Side-chain replacements in a minibinder for a Serpula lacrymans ABM domain protein

The binder covers a surface made of the target's N-terminal tail, the strand and loop that follow it, a nearby hydrophobic patch and the C-terminal tail. The target is an ABM domain-containing protein from Serpula lacrymans var. lacrymans, and the binder is a 94-residue minibinder whose first and third strands pair with the target's backbone.

Target sequence: MPAIKGVPEMIHALFKDYPSSAFSAPVVEFAFATLKEGKAMKELGRHLDQLTDQDTKTVVSATWGPVLENRRETLMIVGWQSIEAHQEAAQNGTPEIGNLIEQIMELSTLLVKHAVLQEY

Starting binder sequence: SRTALARFRPRAGGGGLYRLYIATVGDRVEILVIRRNVDDPDEPFEVTIFTFELNPDATRAEREALLDELVEVLAPHVDDEARLRRSLRDIILR

A model of the two together, with the target as the first chain:
Amino acid sequence: MPAIKGVPEMIHALFKDYPSSAFSAPVVEFAFATLKEGKAMKELGRHLDQLTDQDTKTVVSATWGPVLENRRETLMIVGWQSIEAHQEAAQNGTPEIGNLIEQIMELSTLLVKHAVLQEY
Amino acid sequence: SRTALARFRPRAGGGGLYRLYIATVGDRVEILVIRRNVDDPDEPFEVTIFTFELNPDATRAEREALLDELVEVLAPHVDDEARLRRSLRDIILR
């Protein structure tokens, strides 16, 4: 496609929970985690389950699921009250959340993006 | 490019719940479709994310071809195709 610069990307992710509350949030975070070599996907998934089960005032909803195009990749979707709420949570999070994030980063490489979605 | 977009086409058989979202940051466009098989409540929700960056040097004809292809592929997922086309036109032909 000449109107597209470079190579377009298409991925598919599967979620057990309906993510519409996250997509309707003021700011949506997409966190792609790619499992490092020699690490277990089961352990990454366990930490992601624990992280997405946390109840915070700054998160509207959170869920995660596998990316079909890469068996070592997961996608977590987080609906935030604002980008400032995300920054505040990172600075003032509980020890439990901080430990979970550290464990996830030991197991995987993270790529994080934020967006404001328009529904059609 | 045609193969990349074919995955937004409706699947044969089984009903689906479709929600379409679009976000832009500069020349980057992200298109998301949420799907679920309404006949099997235990099946997971499938989110398709299509991401591309607009070529700032593309001709008007090239941008119009992209617009037409996107509308053709995405229209089955929305109630208001005219609204979808207007929004995509504003993004692609700006």

All structures and binding outcomes here are computed predictions, and none has been checked by experiment. Each mutant carries replacements in the binder and is compared with the running best, which at first is the starting design.

1. What follows from changing glutamate 53 to serine and alanine 65 to methionine? Predicted affinity stays about the same. On the third strand, Ser53 keeps the backbone hydrogen bond to target Lys5 but no longer lies against that residue, while Met65 on the second helix finds no lasting partner. The starting design remains the running best.

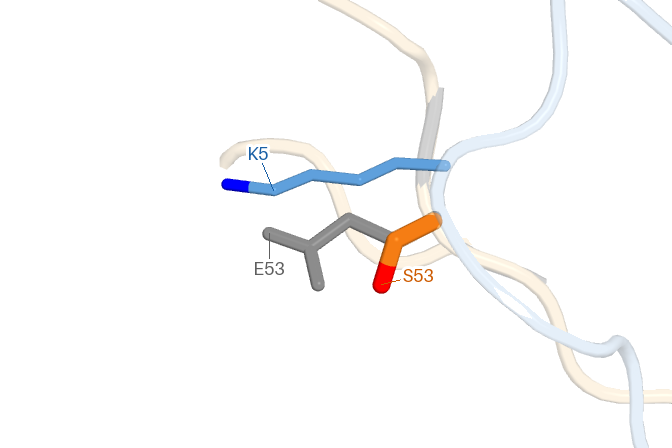
Glutamate 53 to serine beside target Lys5, with the old side chain gray, the new one orange and the target's residues blue. Only one of the repeated predictions is pictured each time, with dashes for its possible hydrogen bonds; the text counts only contacts that most of the models share.

2. How does the binder fare with tyrosine 21 to phenylalanine and phenylalanine 45 to tryptophan? Computed binding hardly moves, and neither is kept. Phe21 on the first strand still meets target Phe23, Leu117 and Glu119 and adds Gln118, so the hydroxyl seems dispensable here. Trp45 on the third strand trades target Lys16 and Asp17 for closer contact with Phe15.

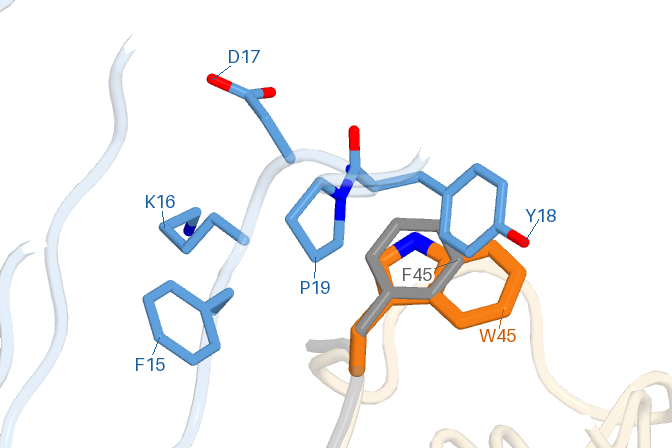
Phenylalanine 45 to tryptophan, with target Phe15 through Pro19.

3. What is the effect of glutamate 46 to aspartate with isoleucine 49 to serine? Predicted affinity decreases sharply, and the mutant is dropped. Both sit on the third strand, where Asp46 loses target His12 and Ser49 loses target Phe30 despite keeping its backbone bond to Ile11. A small polar side chain probably leaves this hydrophobic patch poorly covered, though either replacement may contribute.

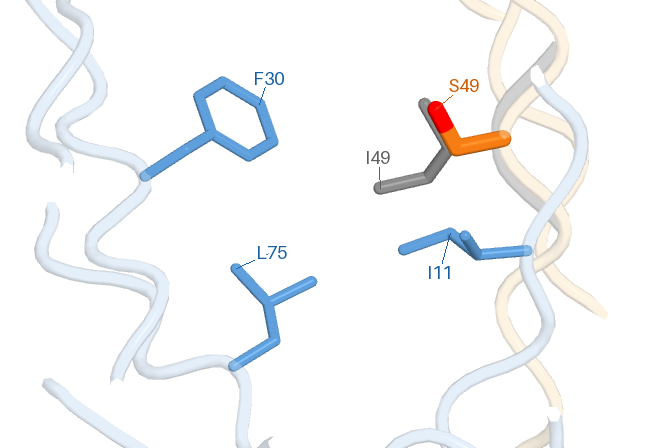
Isoleucine 49 to serine, with target Ile11, Phe30 and Leu75.

4. Do leucine 5 to valine and arginine 28 to methionine make a difference? Expected affinity is much as before, so the running best stands. Position 5 on the first helix only grazes the target in either form. Met28 removes a positive charge near target Lys113, which now forms a salt bridge with binder Glu30, but this tidier charge pattern brings no evident benefit.

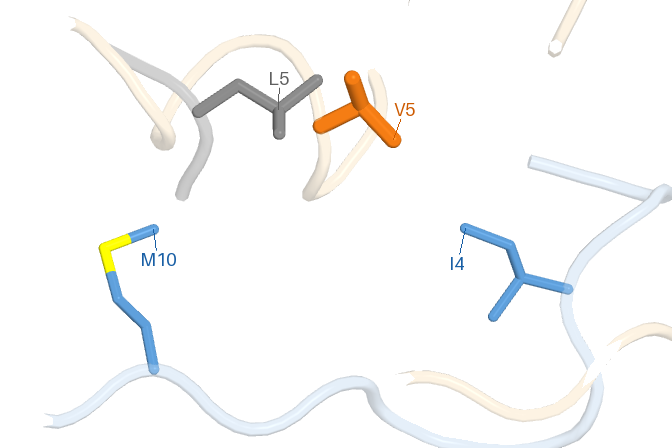
Leucine 5 to valine, with target Ile4 and Met10.

5. What comes of valine 47 to isoleucine and phenylalanine 50 to tyrosine? The mutant is predicted to bind about equally well and is set aside. These conservative third-strand replacements preserve their neighbours: target Phe15 and Phe23 for Ile47, and target Pro8 and Met10 for Tyr50.

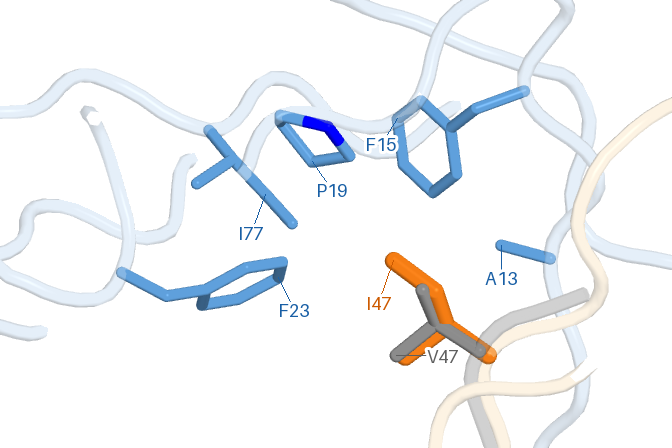
Valine 47 to isoleucine, with target Ala13, Phe15 and Phe23.

6. How do arginine 19 to lysine and isoleucine 34 to leucine play out? Predicted affinity increases, and this mutant becomes the running best. Lys19 on the first strand exchanges a salt bridge with target Glu119 for a hydrogen bond to Ser20. Leu34 on the second strand retains target Tyr18 and Phe23 and also reaches Pro19 and Ser20, while binder Leu32 gains target Leu117. Leucine branches farther from the backbone and may fit this surface better, although the two replacements are not separated.

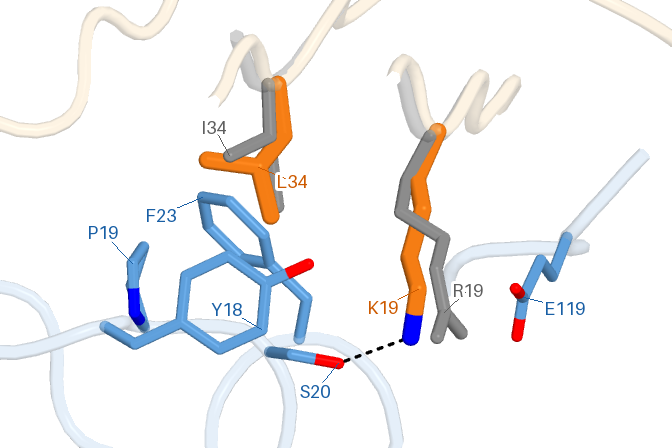
Isoleucine 34 to leucine and arginine 19 to lysine, with target Tyr18, Pro19, Ser20, Phe23 and Glu119.

7. What happens with glutamate 53 to serine and leucine 66 to isoleucine? Computed binding goes down, and both are discarded. Ser53 maintains its contacts with target Lys5, but Ile66 on the second helix loses target Ile4. Since serine was tolerated in the first mutant, a looser hold on the target's N-terminal tail is the likelier cause.

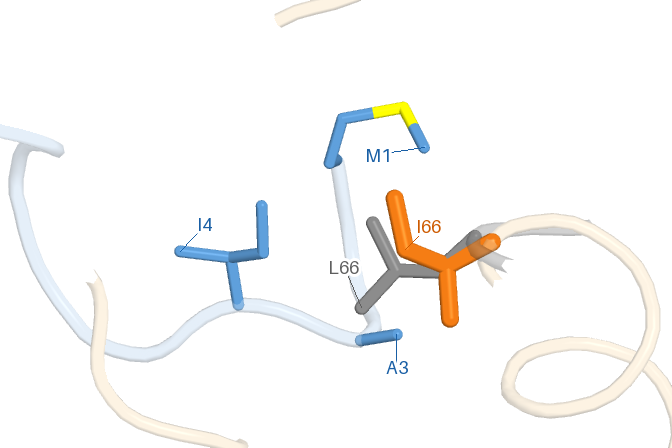
Leucine 66 to isoleucine, with target Met1, Ala3 and Ile4.

8. Where do phenylalanine 8 to methionine and serine 87 to glycine lead? The mutant is predicted to bind better and takes over as the running best. Met8 on the first helix rests against target Met10, as phenylalanine did. Gly87 on the third helix gives up a hydrogen bond to target Tyr120, and those from binder Lys19 to target Ser20 and binder Thr48 to target His12 also disappear. Flexible methionine might fit more comfortably, but the contacts do not explain the gain.

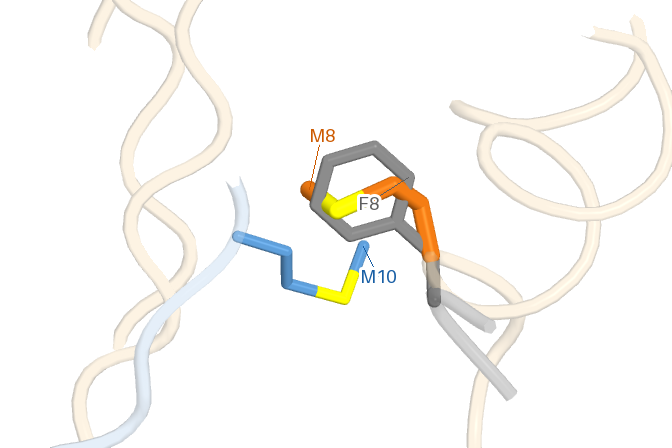
Phenylalanine 8 to methionine, with target Met10.

9. What do leucine 32 to tyrosine and asparagine 55 to aspartate do? Predicted affinity holds level, and neither is adopted. Tyr32 on the second strand keeps target Phe23, Phe30 and Leu117 and adds a hydrogen bond to Lys113. In a binder loop, Asp55 loses a hydrogen bond to the backbone of target Pro2, so gain and loss may cancel.

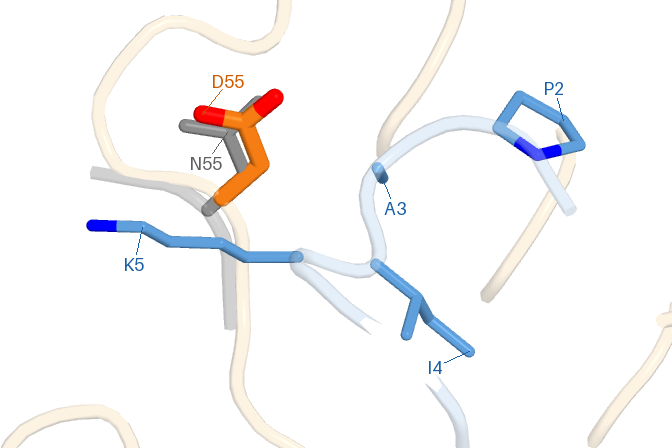
Asparagine 55 to aspartate, with target Pro2 through Lys5.

10. How does the design respond to tyrosine 21 to aspartate and threonine 48 to tyrosine? Computed binding goes down steeply, leaving the running best in place. Asp21 retains target Leu117 but loses Phe23 and Glu119, and binder Leu34 slips away from target Tyr18 and Pro19. Tyr48 still meets target Met10 and His12. Swapping a ring for a short acid beside hydrophobic residues is the more plausible cause, though added bulk at 48 could matter.

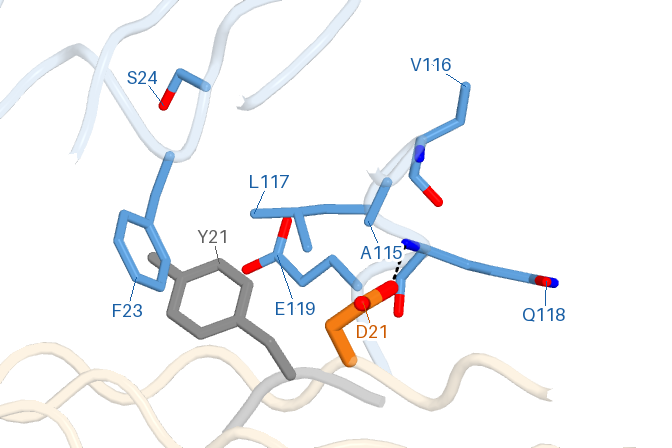
Tyrosine 21 to aspartate, with target Phe23, Leu117 and Glu119.

11. What results from lysine 19 to arginine with phenylalanine 50 to alanine? There is little change in predicted affinity, and the mutant is not kept. Arg19 forms a salt bridge with target Glu119 and a hydrogen bond to Ser20, whereas Ala50 loses target Pro8 and only brushes Met10. Either the effects offset each other or both are small.

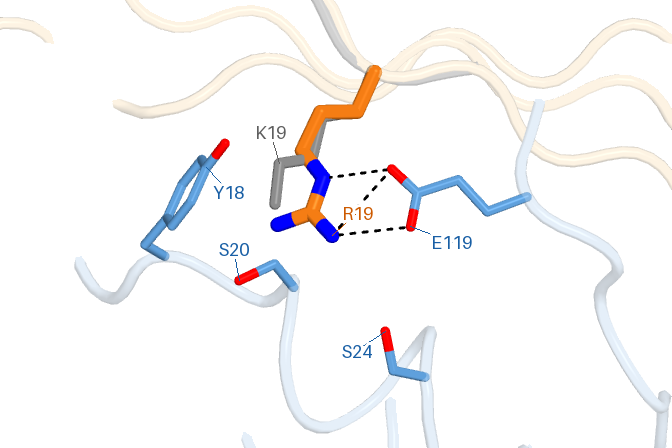
Lysine 19 to arginine, with target Tyr18, Ser20, Ser24 and Glu119.

12. Do glutamate 53 to threonine and glycine 87 to serine alter the prediction? Computed binding is about the same, and the running best stays. Thr53 holds target Lys5 as glutamate does, and Ser87 restores the hydrogen bond to target Tyr120. This hints that Met8 matters more than Gly87 in the eighth mutant, without isolating it.

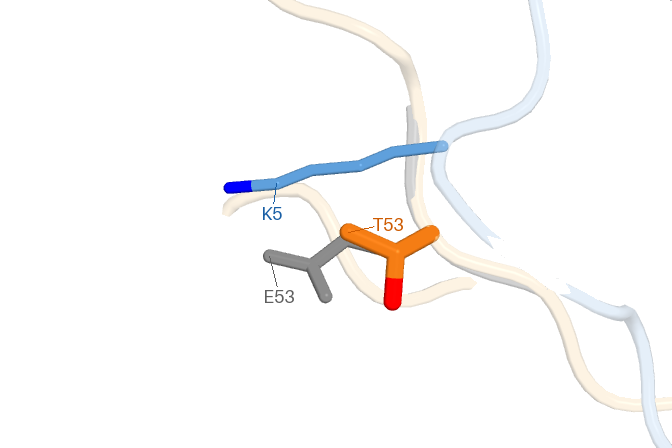
Glutamate 53 to threonine, with target Lys5.

13. What follows from lysine 19 to arginine and phenylalanine 45 to tryptophan? The pair is expected to reduce affinity and is dropped. Arg19 bonds with target Tyr18 and Glu119. Trp45 shifts from target Lys16 and Asp17 toward Phe15 and Pro19, and binder Arg36 loses target Tyr18. Each replacement was tolerated in another pairing, so any cost of the larger ring probably depends on its surroundings, which now include binder Leu34.

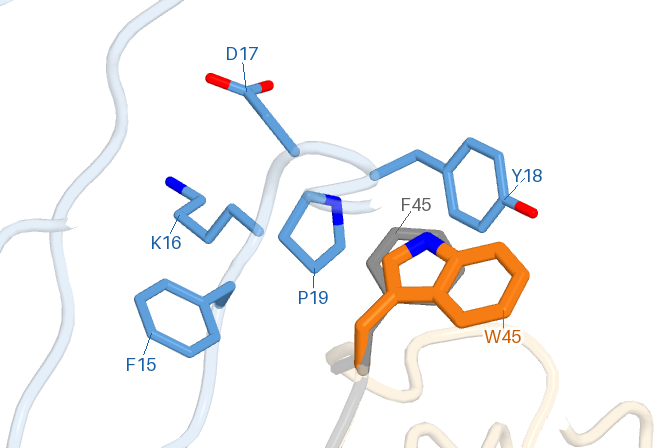
Phenylalanine 45 to tryptophan, with target Phe15, Lys16, Asp17, Tyr18 and Pro19.

14. How does the binder fare with leucine 34 to valine and glutamate 53 to aspartate? It is predicted to bind worse, so neither is carried forward. Val34 no longer reaches target Pro19 and Ser20, and binder Arg36 again leaves target Tyr18. Asp53 keeps only its backbone bond to target Lys5. Because position 53 has accepted other short side chains, valine's limited reach is the stronger suspect.

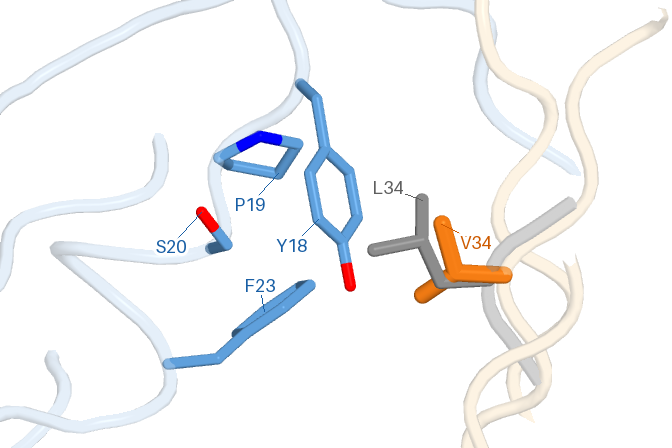
Leucine 34 to valine, with target Tyr18, Pro19, Ser20 and Phe23.

15. What is the effect of isoleucine 49 to leucine and glutamate 62 to glutamine? Predicted affinity is essentially unchanged, and the running best stands. Leu49 stays on target Ile11 and exchanges Phe30 for Phe32, while Gln62 on the second helix still touches target Pro2. Set beside the serine mutant, this suggests that hydrophobic bulk at 49 matters more than exact shape.

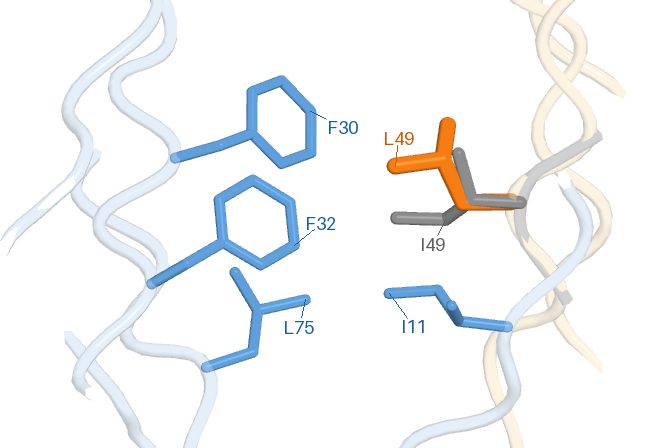
Isoleucine 49 to leucine, with target Ile11, Phe30, Phe32 and Leu75.

16. What comes of alanine 4 to lysine and glutamate 62 to threonine? Computed binding stays level, and the mutant is set aside. Lys4 on the first helix hydrogen-bonds to the backbone of target Pro8, and Thr62 adds target Ala3. Meanwhile, binder Leu66 and Glu69 lose target Met1 as binder Asp57 picks it up, so contacts along the tail seem merely redistributed.

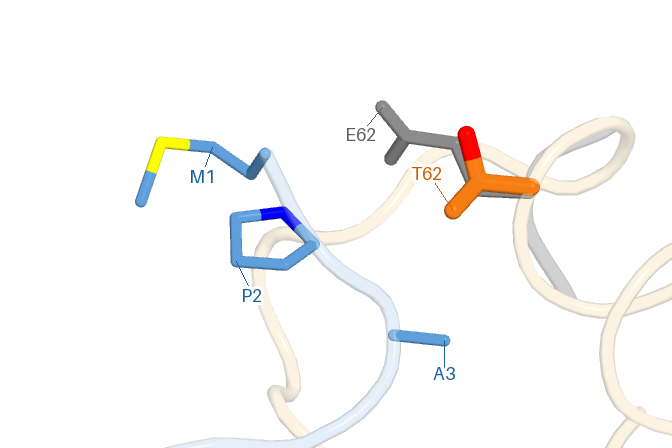
Glutamate 62 to threonine, with target Met1, Pro2 and Ala3.

17. How do serine 1 to methionine and phenylalanine 45 to tryptophan play out? They are expected to reduce affinity greatly, and both are discarded. The binder's first residue now skims target Leu68 and Glu69 instead of Met1 and Pro8, and binder Arg7 and Met8 both lose target Met10. Trp45 leaves target Lys16 and gains Phe15 and Pro19. A new hydrogen bond from binder Glu81 to target His12 suggests a wider rearrangement, which cannot be assigned to either replacement alone.

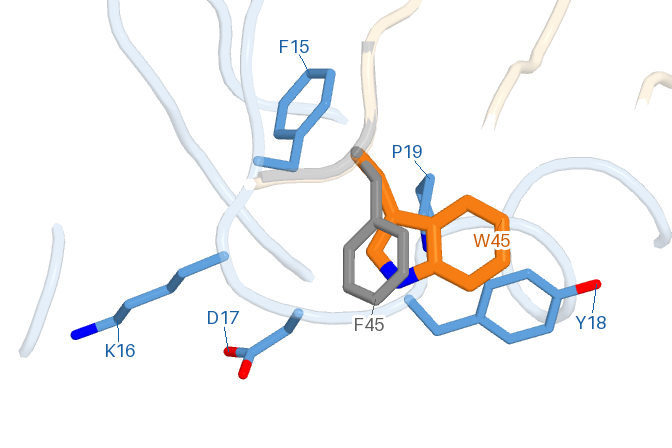
Phenylalanine 45 to tryptophan, beside the target stretch from Phe15 to Pro19.

18. What happens with glutamate 62 to phenylalanine and leucine 66 to asparagine? Predicted affinity decreases by a wide margin, and the mutant is dropped. Phe62 adds target Met1, but Asn66 loses target Met1 and Ile4, keeping only Ala3. Farther away, binder Arg7, Arg36 and Phe50 also shed contacts. As with isoleucine at 66, losing target Ile4 may be costly, and a polar amide is a poor match for this nonpolar stretch.

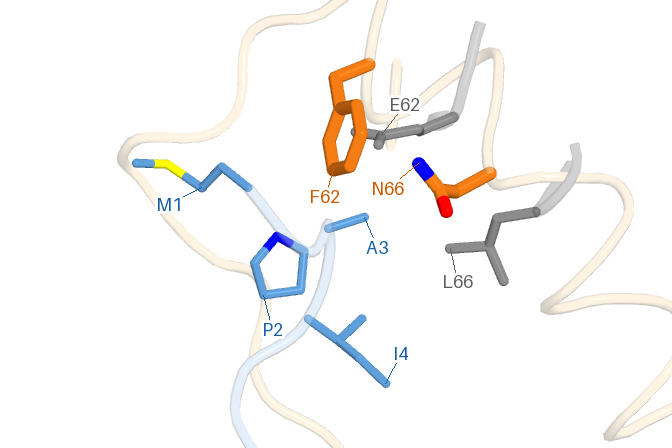
Leucine 66 to asparagine and glutamate 62 to phenylalanine, with target Met1 through Ile4.

19. Where do tyrosine 21 to phenylalanine and leucine 34 to isoleucine lead? Computed binding goes down, and neither is kept. Phe21 has the same partners as tyrosine, but Ile34 loses target Ser20 and binder Arg36 loses target Tyr18. With Phe21 tolerated in the second mutant, the result again points toward a preference for leucine at 34.

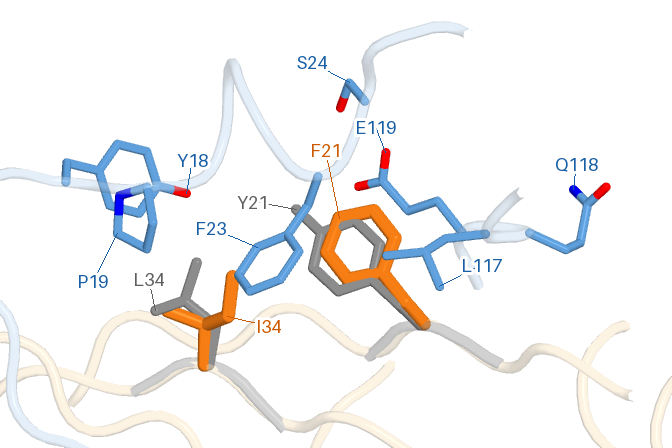
Tyrosine 21 to phenylalanine and leucine 34 to isoleucine, with target Tyr18, Pro19, Phe23, Leu117 and Glu119.

The best design overall is the eighth mutant, which combines phenylalanine 8 to methionine, arginine 19 to lysine, isoleucine 34 to leucine and serine 87 to glycine. It is predicted to bind far better than the starting design, and its interface is modelled with confidence.

Final binder sequence: SRTALARMRPRAGGGGLYKLYIATVGDRVEILVLRRNVDDPDEPFEVTIFTFELNPDATRAEREALLDELVEVLAPHVDDEARLRRGLRDIILR

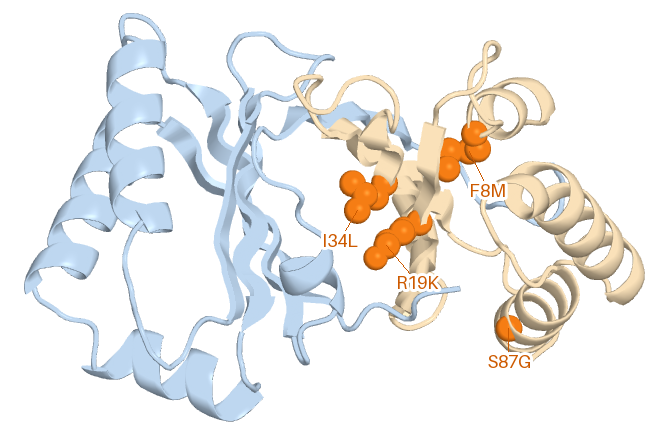
The whole final complex, with the target pale blue, the binder pale orange and the side chains that differ from the start as orange spheres.

The predictions favor a binder that pairs its backbone with the target and covers the neighbouring nonpolar surfaces. Binder positions 45, 47, 49, 51, 53 and 55 hydrogen-bond along the target from Phe15 back to Ala3, while positions 20 and 22 bond to its C-terminal tail. Since replacements come in pairs, side-chain preferences are inferences. They point to leucine at binder position 34 against target Tyr18, Pro19, Ser20 and Phe23, an aromatic ring at 21 against target Phe23 and Leu117, isoleucine or leucine at 49 beside target Ile11, and leucine at 66 reaching target Ile4. Methionine looks suitable at binder position 8, and phenylalanine is a safer choice than tryptophan at 45.

The predictions disfavor small polar or charged residues at binder positions 21, 49 and 66, and beta-branched ones at 34 and 66. Binder positions 50, 53, 62 and 87 appear more permissive. Extra hydrogen bonds and salt bridges often leave computed binding unchanged, so well-fitted hydrophobic side chains seem the better priority against this target.